Designing a nanobody against a phage head-tail adaptor

Target, the phage head-tail adaptor: MGLRKQHTIRRFADGAYIKGRWQQGTETQTLVIAASVQPIRNDERENLPEGKRMGRAVKIYTDALLRVDDNMGDVLLWLGTEYRIIAQARFQMGIISHYRYYAVSEQP

Starting nanobody, numbered sequentially: QVQLQESGGGLVQAGGSLRLSCAVSGSGFIIIRTDWYRQAPGKQRELVASLSVVGRTYYADSVKGRFTITRDNAKNTVYLQMNSLKPEDTAVYYCHAKVLDLGGVGRVPDYWGQGTQVTVSS

The predicted pose of the binder on its target:
Amino acid sequence: MGLRKQHTIRRFADGAYIKGRWQQGTETQTLVIAASVQPIRNDERENLPEGKRMGRAVKIYTDALLRVDDNMGDVLLWLGTEYRIIAQARFQMGIISHYRYYAVSEQP
Amino acid sequence: QVQLQESGGGLVQAGGSLRLSCAVSGSGFIIIRTDWYRQAPGKQRELVASLSVVGRTYYADSVKGRFTITRDNAKNTVYLQMNSLKPEDTAVYYCHAKVLDLGGVGRVPDYWGQGTQVTVSS
Repeated sequence: MGLRKQHTIRRFADGAYIKGRWQQGTETQTLVIAASVQPIRNDERENLPEGKRMGRAVKIYTDALLRVDDNMGDVLLWLGTEYRIIAQARFQMGIISHYRYYAVSEQP
Repeated sequence: QVQLQESGGGLVQAGGSLRLSCAVSGSGFIIIRTDWYRQAPGKQRELVASLSVVGRTYYADSVKGRFTITRDNAKNTVYLQMNSLKPEDTAVYYCHAKVLDLGGVGRVPDYWGQGTQVTVSS
């Protein structure tokens, strides 16, 4: 696990579906969290087309409680790119649970 | 690879109930959101219900209060309980999932089932 550093998290108001299409809410908060951020590397199975390589993802290790949702999740600003927090995994280390978040780039 | 298999459709009288199932199979993924869509002949496909990874739900106004989306994580199966069915609910119902592919470039692909017919008679 890498060393934790300060990172910016943007939080948004609830959005809504209008006629089945998502409409994003406005940004309501900016948070600073201590986290370790690691890219999910492309690996030996991937000769993906150029356009599909633009969908990057990161793993985030933190004790901060982050909002997870593919539409309304918190957004991490990391290395100039915005990543929406879309999933989390809990895992047990002895009797203590730990959290890993997954975030995916929204930018081209 | 992820595959979705719908079941539970059929013919039912108005006022009746059906439960649709969508079994999600495959490995190396995390389900982010699952949805049910429907398409009646000559109409556009519409979102009926949505269930996020954290349990947040959405329902179209036309089905709110009558339909319930749920998930059994142990079975990787999503359900649509449809009560008080009306002839207007007649359509092909499609299961849809957004997943995070853990073994690749971190993309969030969409997967669709083949659809199951629901017919509500008067």

Nothing here is measured: the structures and all effects on binding are a model's predictions.

1. The first round changes the binder from V to N at position 53 (CDR2) and V to G at 105 (CDR3). V53 grazes target V68 and I86, and V105 rests on target N42. Does predicted binding get worse or better? Much better, and this becomes the running best. The pose shifts: N53 meets target A87 and hydrogen-bonds to the target's Q88 backbone, G105's backbone bonds to target N42, and binder K98 gains a salt bridge to target D70. Glycine may let the loop approach more closely, though either replacement could be responsible.

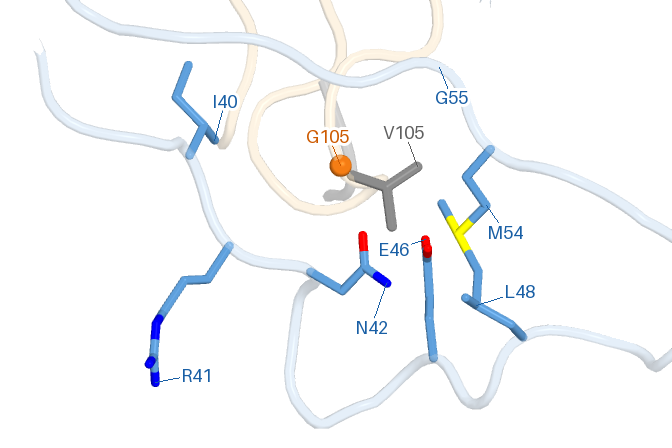
V to G at position 105 near target R41 and N42, with the old side chain gray, the new one orange and target residues blue. Dashes in these pictures mark polar contacts in a single prediction; the text goes by what most predictions agree on, which may be fewer bonds.

2. Next come R to T at position 33 (CDR1), G to D at 106 and R to K at 107. R33 pairs with target D70, G106 brushes target G55 to A57, and R107 lies on target M54. What's the predicted verdict? Unfavourable, so the running best stays. D106 forms a salt bridge with target R45, but T33 hardly reaches target D70 and K107 has no lasting contact. Those losses may outweigh the new pair.

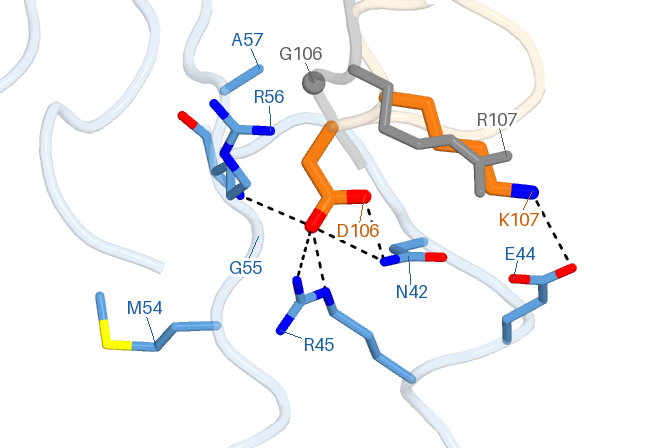
G to D at 106 and R to K at 107, with target R45, M54 and R56.

3. Binder I30 packs against target Y102, and G105 bonds to target N42. Would I to F at position 30 and G to L at 105 tighten or loosen the modelled grip? Loosen it greatly, and both are dropped. F30 moves to target A87 and A89, L105 lies against target R41 and R45, and binder K98 loses its salt bridge. The extra bulk probably displaces useful contacts.

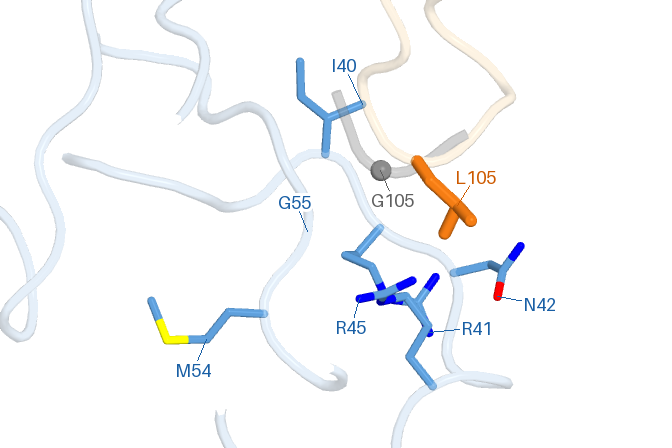
G to L at 105, with target R41, N42 and R45.

4. This round tries G to H at position 104, which skims target N42, and R to S at 107, which touches target M54. Is the variant predicted to strengthen or weaken binding? Neither; it stays about the same, and the running best stands. H104 hydrogen-bonds to target E46 while S107 loses contact, so a gain and a loss may cancel.

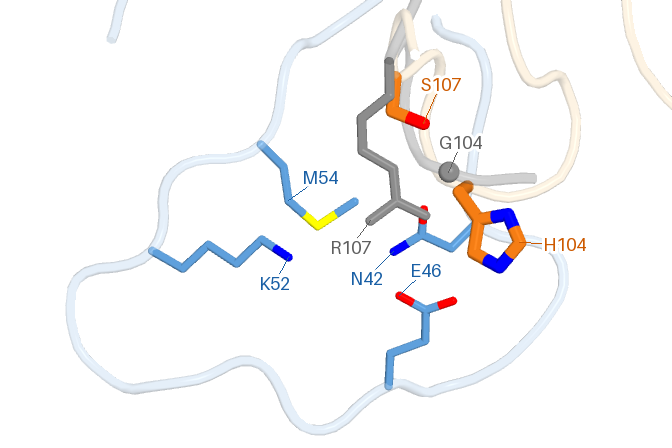
G to H at 104 and R to S at 107, with target N42, E46 and M54.

5. Binder L100 sits against target I86 and Y102, and G103 shares a backbone hydrogen bond with target D43. Are L to Y at position 100 and G to K at 103 expected to enhance or reduce affinity? To reduce it sharply, so neither is kept. The model cannot place this binder reliably. Crowding by the larger side chains is plausible, but there are no contacts to confirm it.

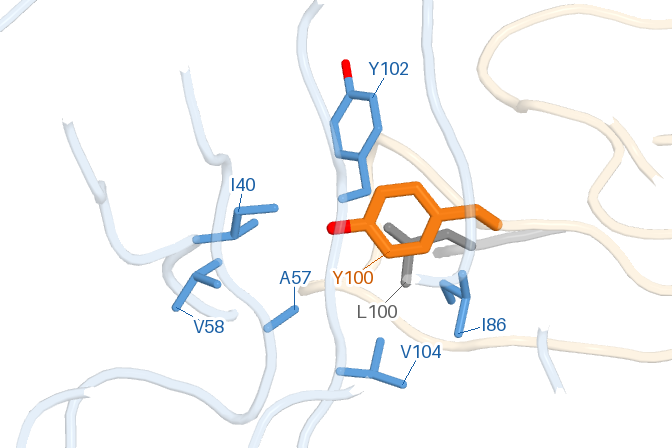
L to Y at 100, with target I86, Y102 and V104.

6. Now take R to Y at position 33, G to A at 104 and G to Q at 106. R33 pairs with target D70, while the glycines lightly touch target N42 and the stretch around target R56, respectively. Does predicted binding get worse or better? Far worse, and the running best is unchanged. Again no dependable pose emerges. Losing the charge pair or stiffening the loop could each contribute.

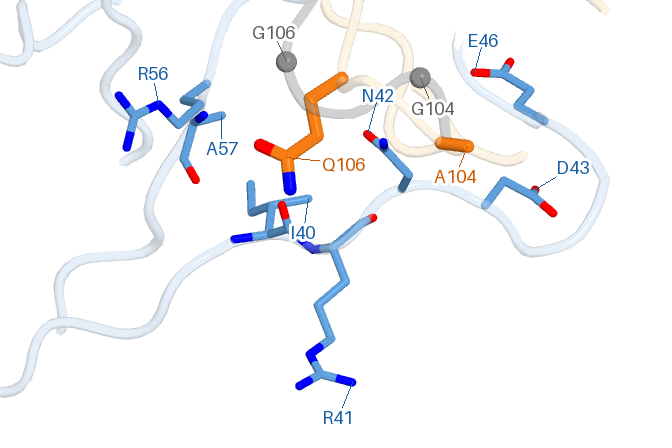
G to Q at 106 and G to A at 104, laid onto the earlier pose near target N42, R56 and A57.

7. The replacements are N to R at position 53, Y to N at 58 and R to Y at 107. N53 contacts target A87 and Q88, Y58 has no stable partner, and R107 meets target M54. What's the predicted verdict? Unfavourable, and all are discarded. N58 reaches target Y17, but R53 lacks the hydrogen bond to target Q88, Y107 loses contact, and binder K98 parts from target D70. The lost polar links may explain the decline.

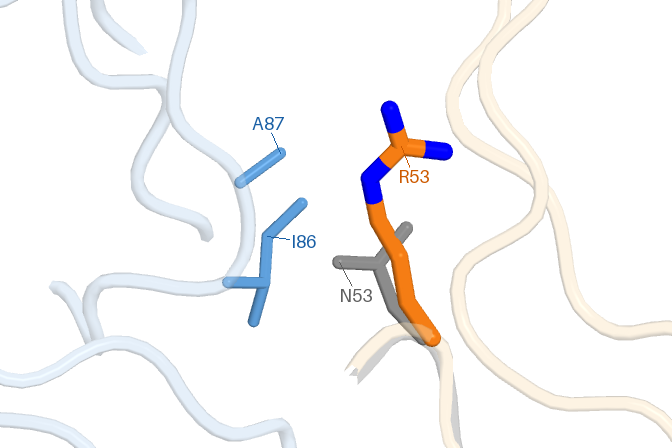
N to R at 53 beside target I86 and A87, with the old binder laid onto the new pose.

8. Binder K98 forms a salt bridge with target D70, while Y58 and P109 make no steady contact. Would Y to N at position 58, K to R at 98 and P to Y at 109 tighten or loosen the modelled grip? Tighten it, giving a new running best. R98 keeps the bridge, and N58 and Y109 find no firm partner. Arginine's broad charged group may suit aspartate better, but the contacts do not explain the gain.

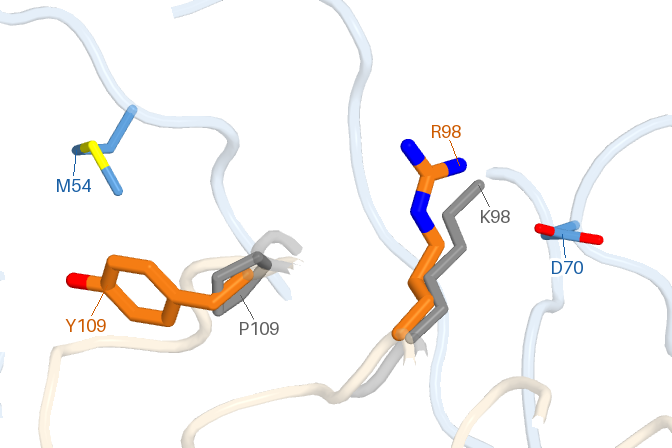
K to R at 98 and P to Y at 109, with target M54 and D70.

9. Next are N to W at position 58, G to H at 104 and D to A at 110. Of the old residues, only G104 has even a faint contact to speak of, with target N42. Is the variant predicted to strengthen or weaken binding? To strengthen it, and all three carry forward. In a shifted pose, W58 covers target Y17 and G20. H104 packs against target R45 and L48 and hydrogen-bonds to target D43 and R45, and A110 pairs backbones with target K52. Binder Q1 now engages target L48 to E50, while N53 leaves target A87 and Q88. The wider footprint probably helps, but histidine brought no net gain in round 4, so its value may depend on the other replacements.

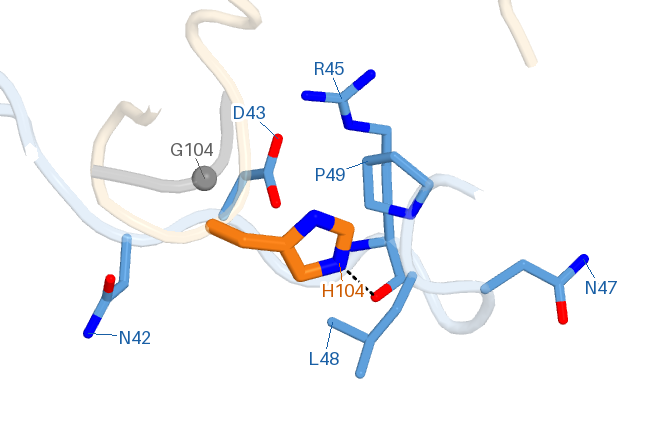
G to H at 104 near target D43, R45 and L48, with the old binder laid onto the new pose.

10. Binder D101 now forms a salt bridge with target R45, which H104 also contacts along with target D43 and L48. Are D to N at position 101 and H to G at 104 expected to enhance or reduce affinity? To reduce it, so both are set aside. Neutral N101 only grazes target P49, and G104 bonds to target R56 through its backbone. Giving up both holds on target R45 is a likely cost.

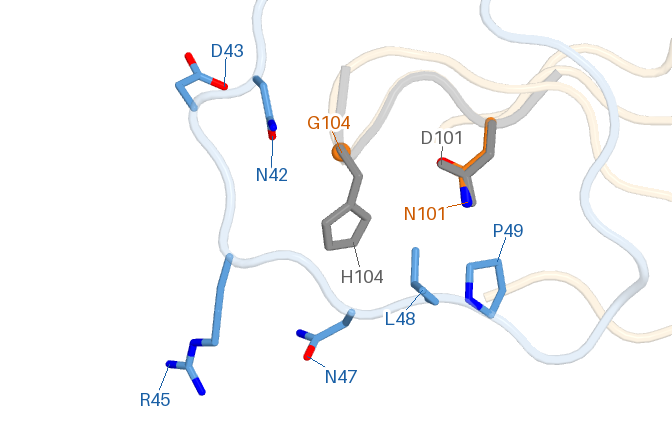
H to G at 104 and D to N at 101, with target D43, R45 and L48.

11. This round makes R to Y at position 56, H to F at 104 and Y to I at 111. The old residues touch target M72, the target's D43 to L48 loop and target G51, respectively. Does predicted binding get worse or better? Worse, and the running best holds. Y56 and I111 lose their partners, as does binder Q1. F104 still meets target L48 but makes no hydrogen bonds, suggesting that a ring alone does not replace histidine.

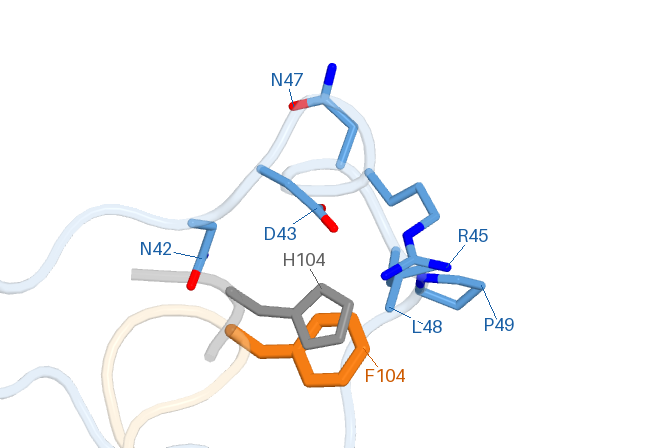
H to F at 104, with target D43, R45 and L48.

12. Binder D101 pairs with target R45, and L102 rests on target Y102. R107 bonds to the target's M54 backbone and packs against the like-charged target R53 and R56. What's the predicted verdict on D to S at position 101, L to F at 102 and R to D at 107? Unfavourable, so none stays. D107 bridges to both arginines and F102 keeps its partner, but S101 loses contact and H104 loses its hydrogen bonds. Better charge matching at 107 apparently cannot offset the losses.

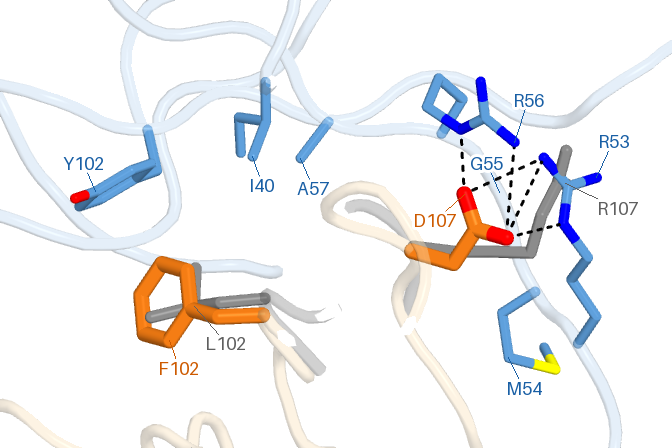
R to D at 107 and L to F at 102, with target R53, R56 and Y102.

13. Binder S52 brushes target D69 and D70. V108 packs against target M54 and V104 and pairs backbones with target M54 and G55. Would S to A at position 52 and V to I at 108 tighten or loosen the modelled grip? Loosen it severely, and both are dropped. The pose shifts, A52 just reaches target D69, and binder Q1 disengages. I108 keeps the packing but not the backbone bonds, so one extra carbon may be enough to push the chains apart.

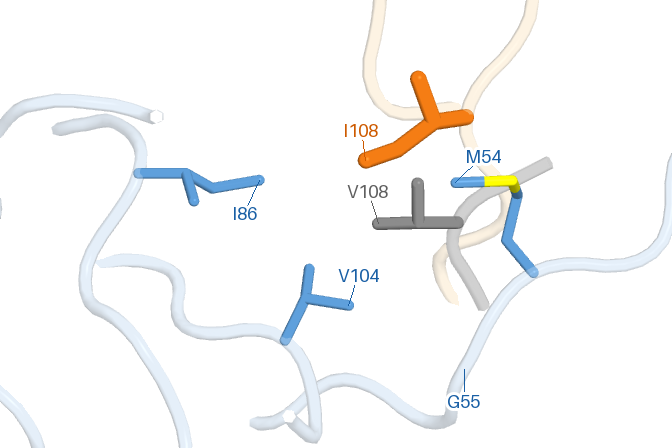
V to I at 108, with target M54, G55 and V104.

14. Now come G to W at position 106, R to P at 107 and Y to D at 109. G106 pairs backbones with target A57, R107 bonds to target M54, and Y109 now lies on target P49, G51 and R53. Is the variant predicted to strengthen or weaken binding? To weaken it greatly, leaving the running best in place. The pose changes, with W106 against target L48, R53 and M54, P107 hardly engaged, and D109 bridging to target K52. Proline has no backbone NH to donate, and together with tryptophan's bulk it probably disrupts the pairing.

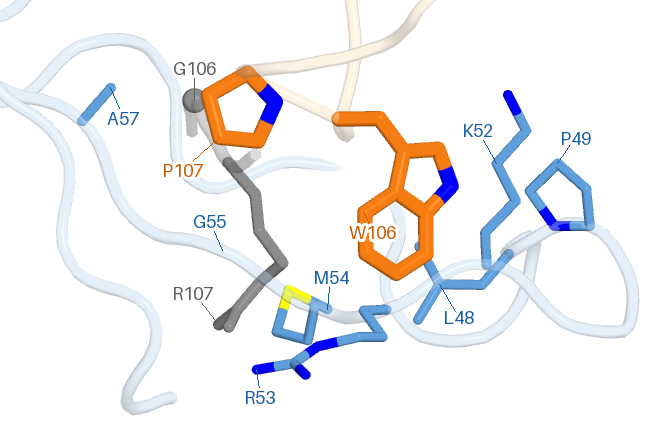
R to P at 107 and G to W at 106, with target R53, M54 and A57.

15. Binder G105 and G106 bond through their backbones to target N42 and A57. Are G to E at position 105 and G to Y at 106 expected to enhance or reduce affinity? To reduce it heavily, and neither is kept. Y106 retains its bond and adds packing against target I40 and Y102, but E105 makes only glancing contacts and binder Q1 lets go. As in round 3, a side chain at 105 seems hard to accommodate.

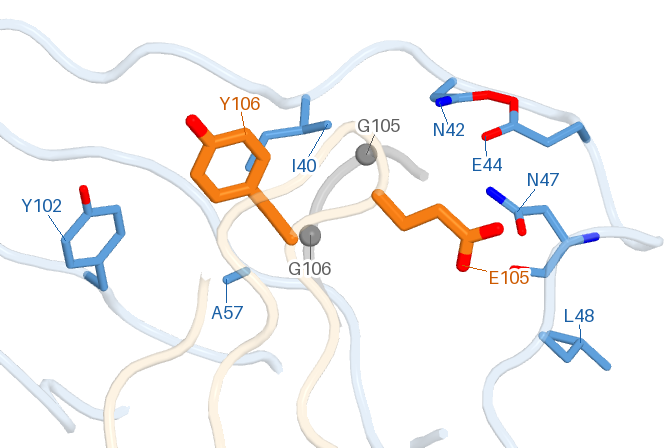
G to E at 105 and G to Y at 106, with target I40, N42, A57 and Y102.

16. The replacements are R to W at position 56, R to V at 98 and G to D at 105. R56 touches target M72, R98 engages target M54 and D70, and G105 bonds to target N42. Does predicted binding get worse or better? Much worse, so the running best remains. No trustworthy pose is found. Removing the charge at 98 and the glycine at 105 are both plausible causes.

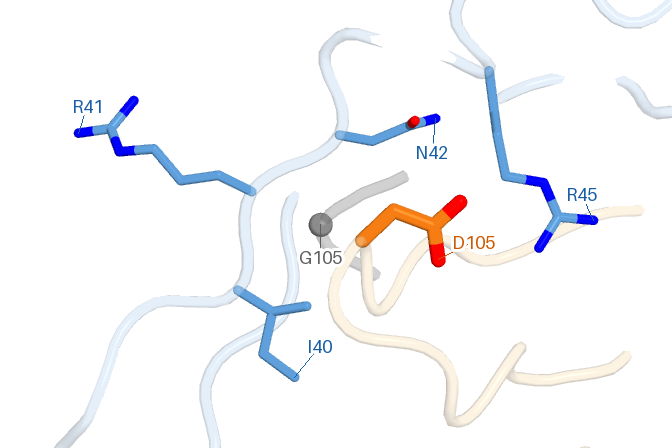
G to D at 105, with target R41, N42 and R45.

17. Binder S52 skims target D69 and D70, D101 pairs with target R45, and A110 bonds to the target's K52 backbone. What's the predicted verdict on S to H at position 52, D to E at 101 and A to V at 110? Strongly unfavourable, and all are discarded. H52 reaches target V68 and I86, but the pose shifts and E101, V110 and binder Q1 lose contact. Glutamate keeps the charge without keeping the bridge, so length may matter too.

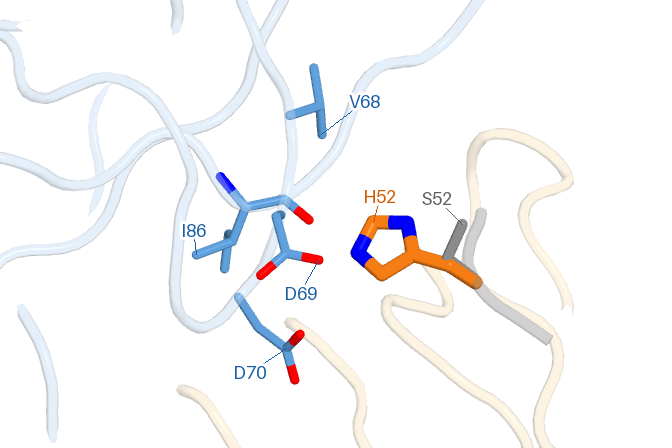
S to H at 52 near target V68, D69, D70 and I86, with the old binder laid onto the new pose.

18. Binder R98 contacts target M54 and D70, and Y111 rests on target G51. Would R to D at position 98 and Y to H at 111 tighten or loosen the modelled grip? Loosen it greatly, and neither is adopted. Both new residues lack steady contacts, and binder Q1 detaches. An aspartate facing target D70 probably turns attraction into repulsion.

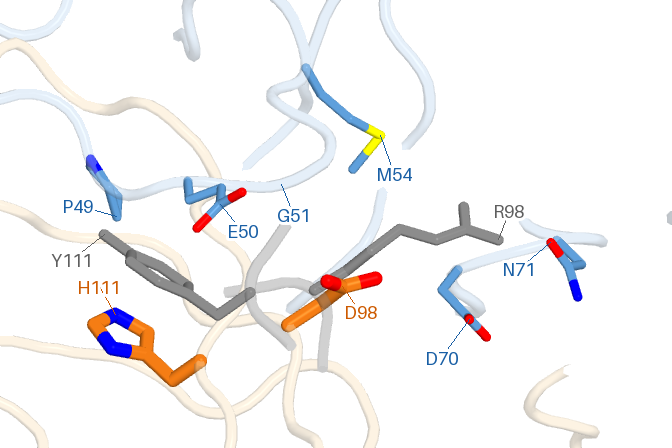
R to D at 98 and Y to H at 111, with target G51, M54 and D70.

The best design overall comes from round 9. It is predicted to bind far better than the start, with a confidently modelled interface, and carries N53, W58, R98, H104, G105, Y109 and A110.

Final nanobody: QVQLQESGGGLVQAGGSLRLSCAVSGSGFIIIRTDWYRQAPGKQRELVASLSNVGRTWYADSVKGRFTITRDNAKNTVYLQMNSLKPEDTAVYYCHARVLDLGHGGRVYAYWGQGTQVTVSS

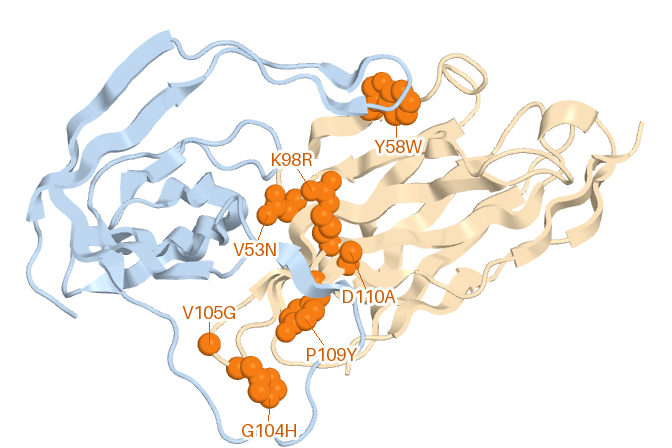
The final complex, with the target pale blue, the binder pale orange and side chains that differ from the start as orange spheres.

What does this target want? Every round combines replacements, so preferences at single positions are inferences. The predictions favor a CDR3 that lies close along target K52 to A57 and bonds to its backbone, with glycines at binder 105 and 106 and compact V108 and A110. They favor positive side chains at binder 33 and 98 for target D70, a short acid at 101 for target R45, and histidine at 104 for the loop around that arginine.

Hydrophobic packing completes the modelled interface: binder I30, L100 and L102 on target Y102, I32 on target I86, W58 on target Y17, and Y109 and Y111 around target G51. The predictions argue against adding bulk at binder 105, 106 or 108, placing proline at 107, removing the positive charge at 98, or trading backbone hydrogen bonds for a new salt bridge.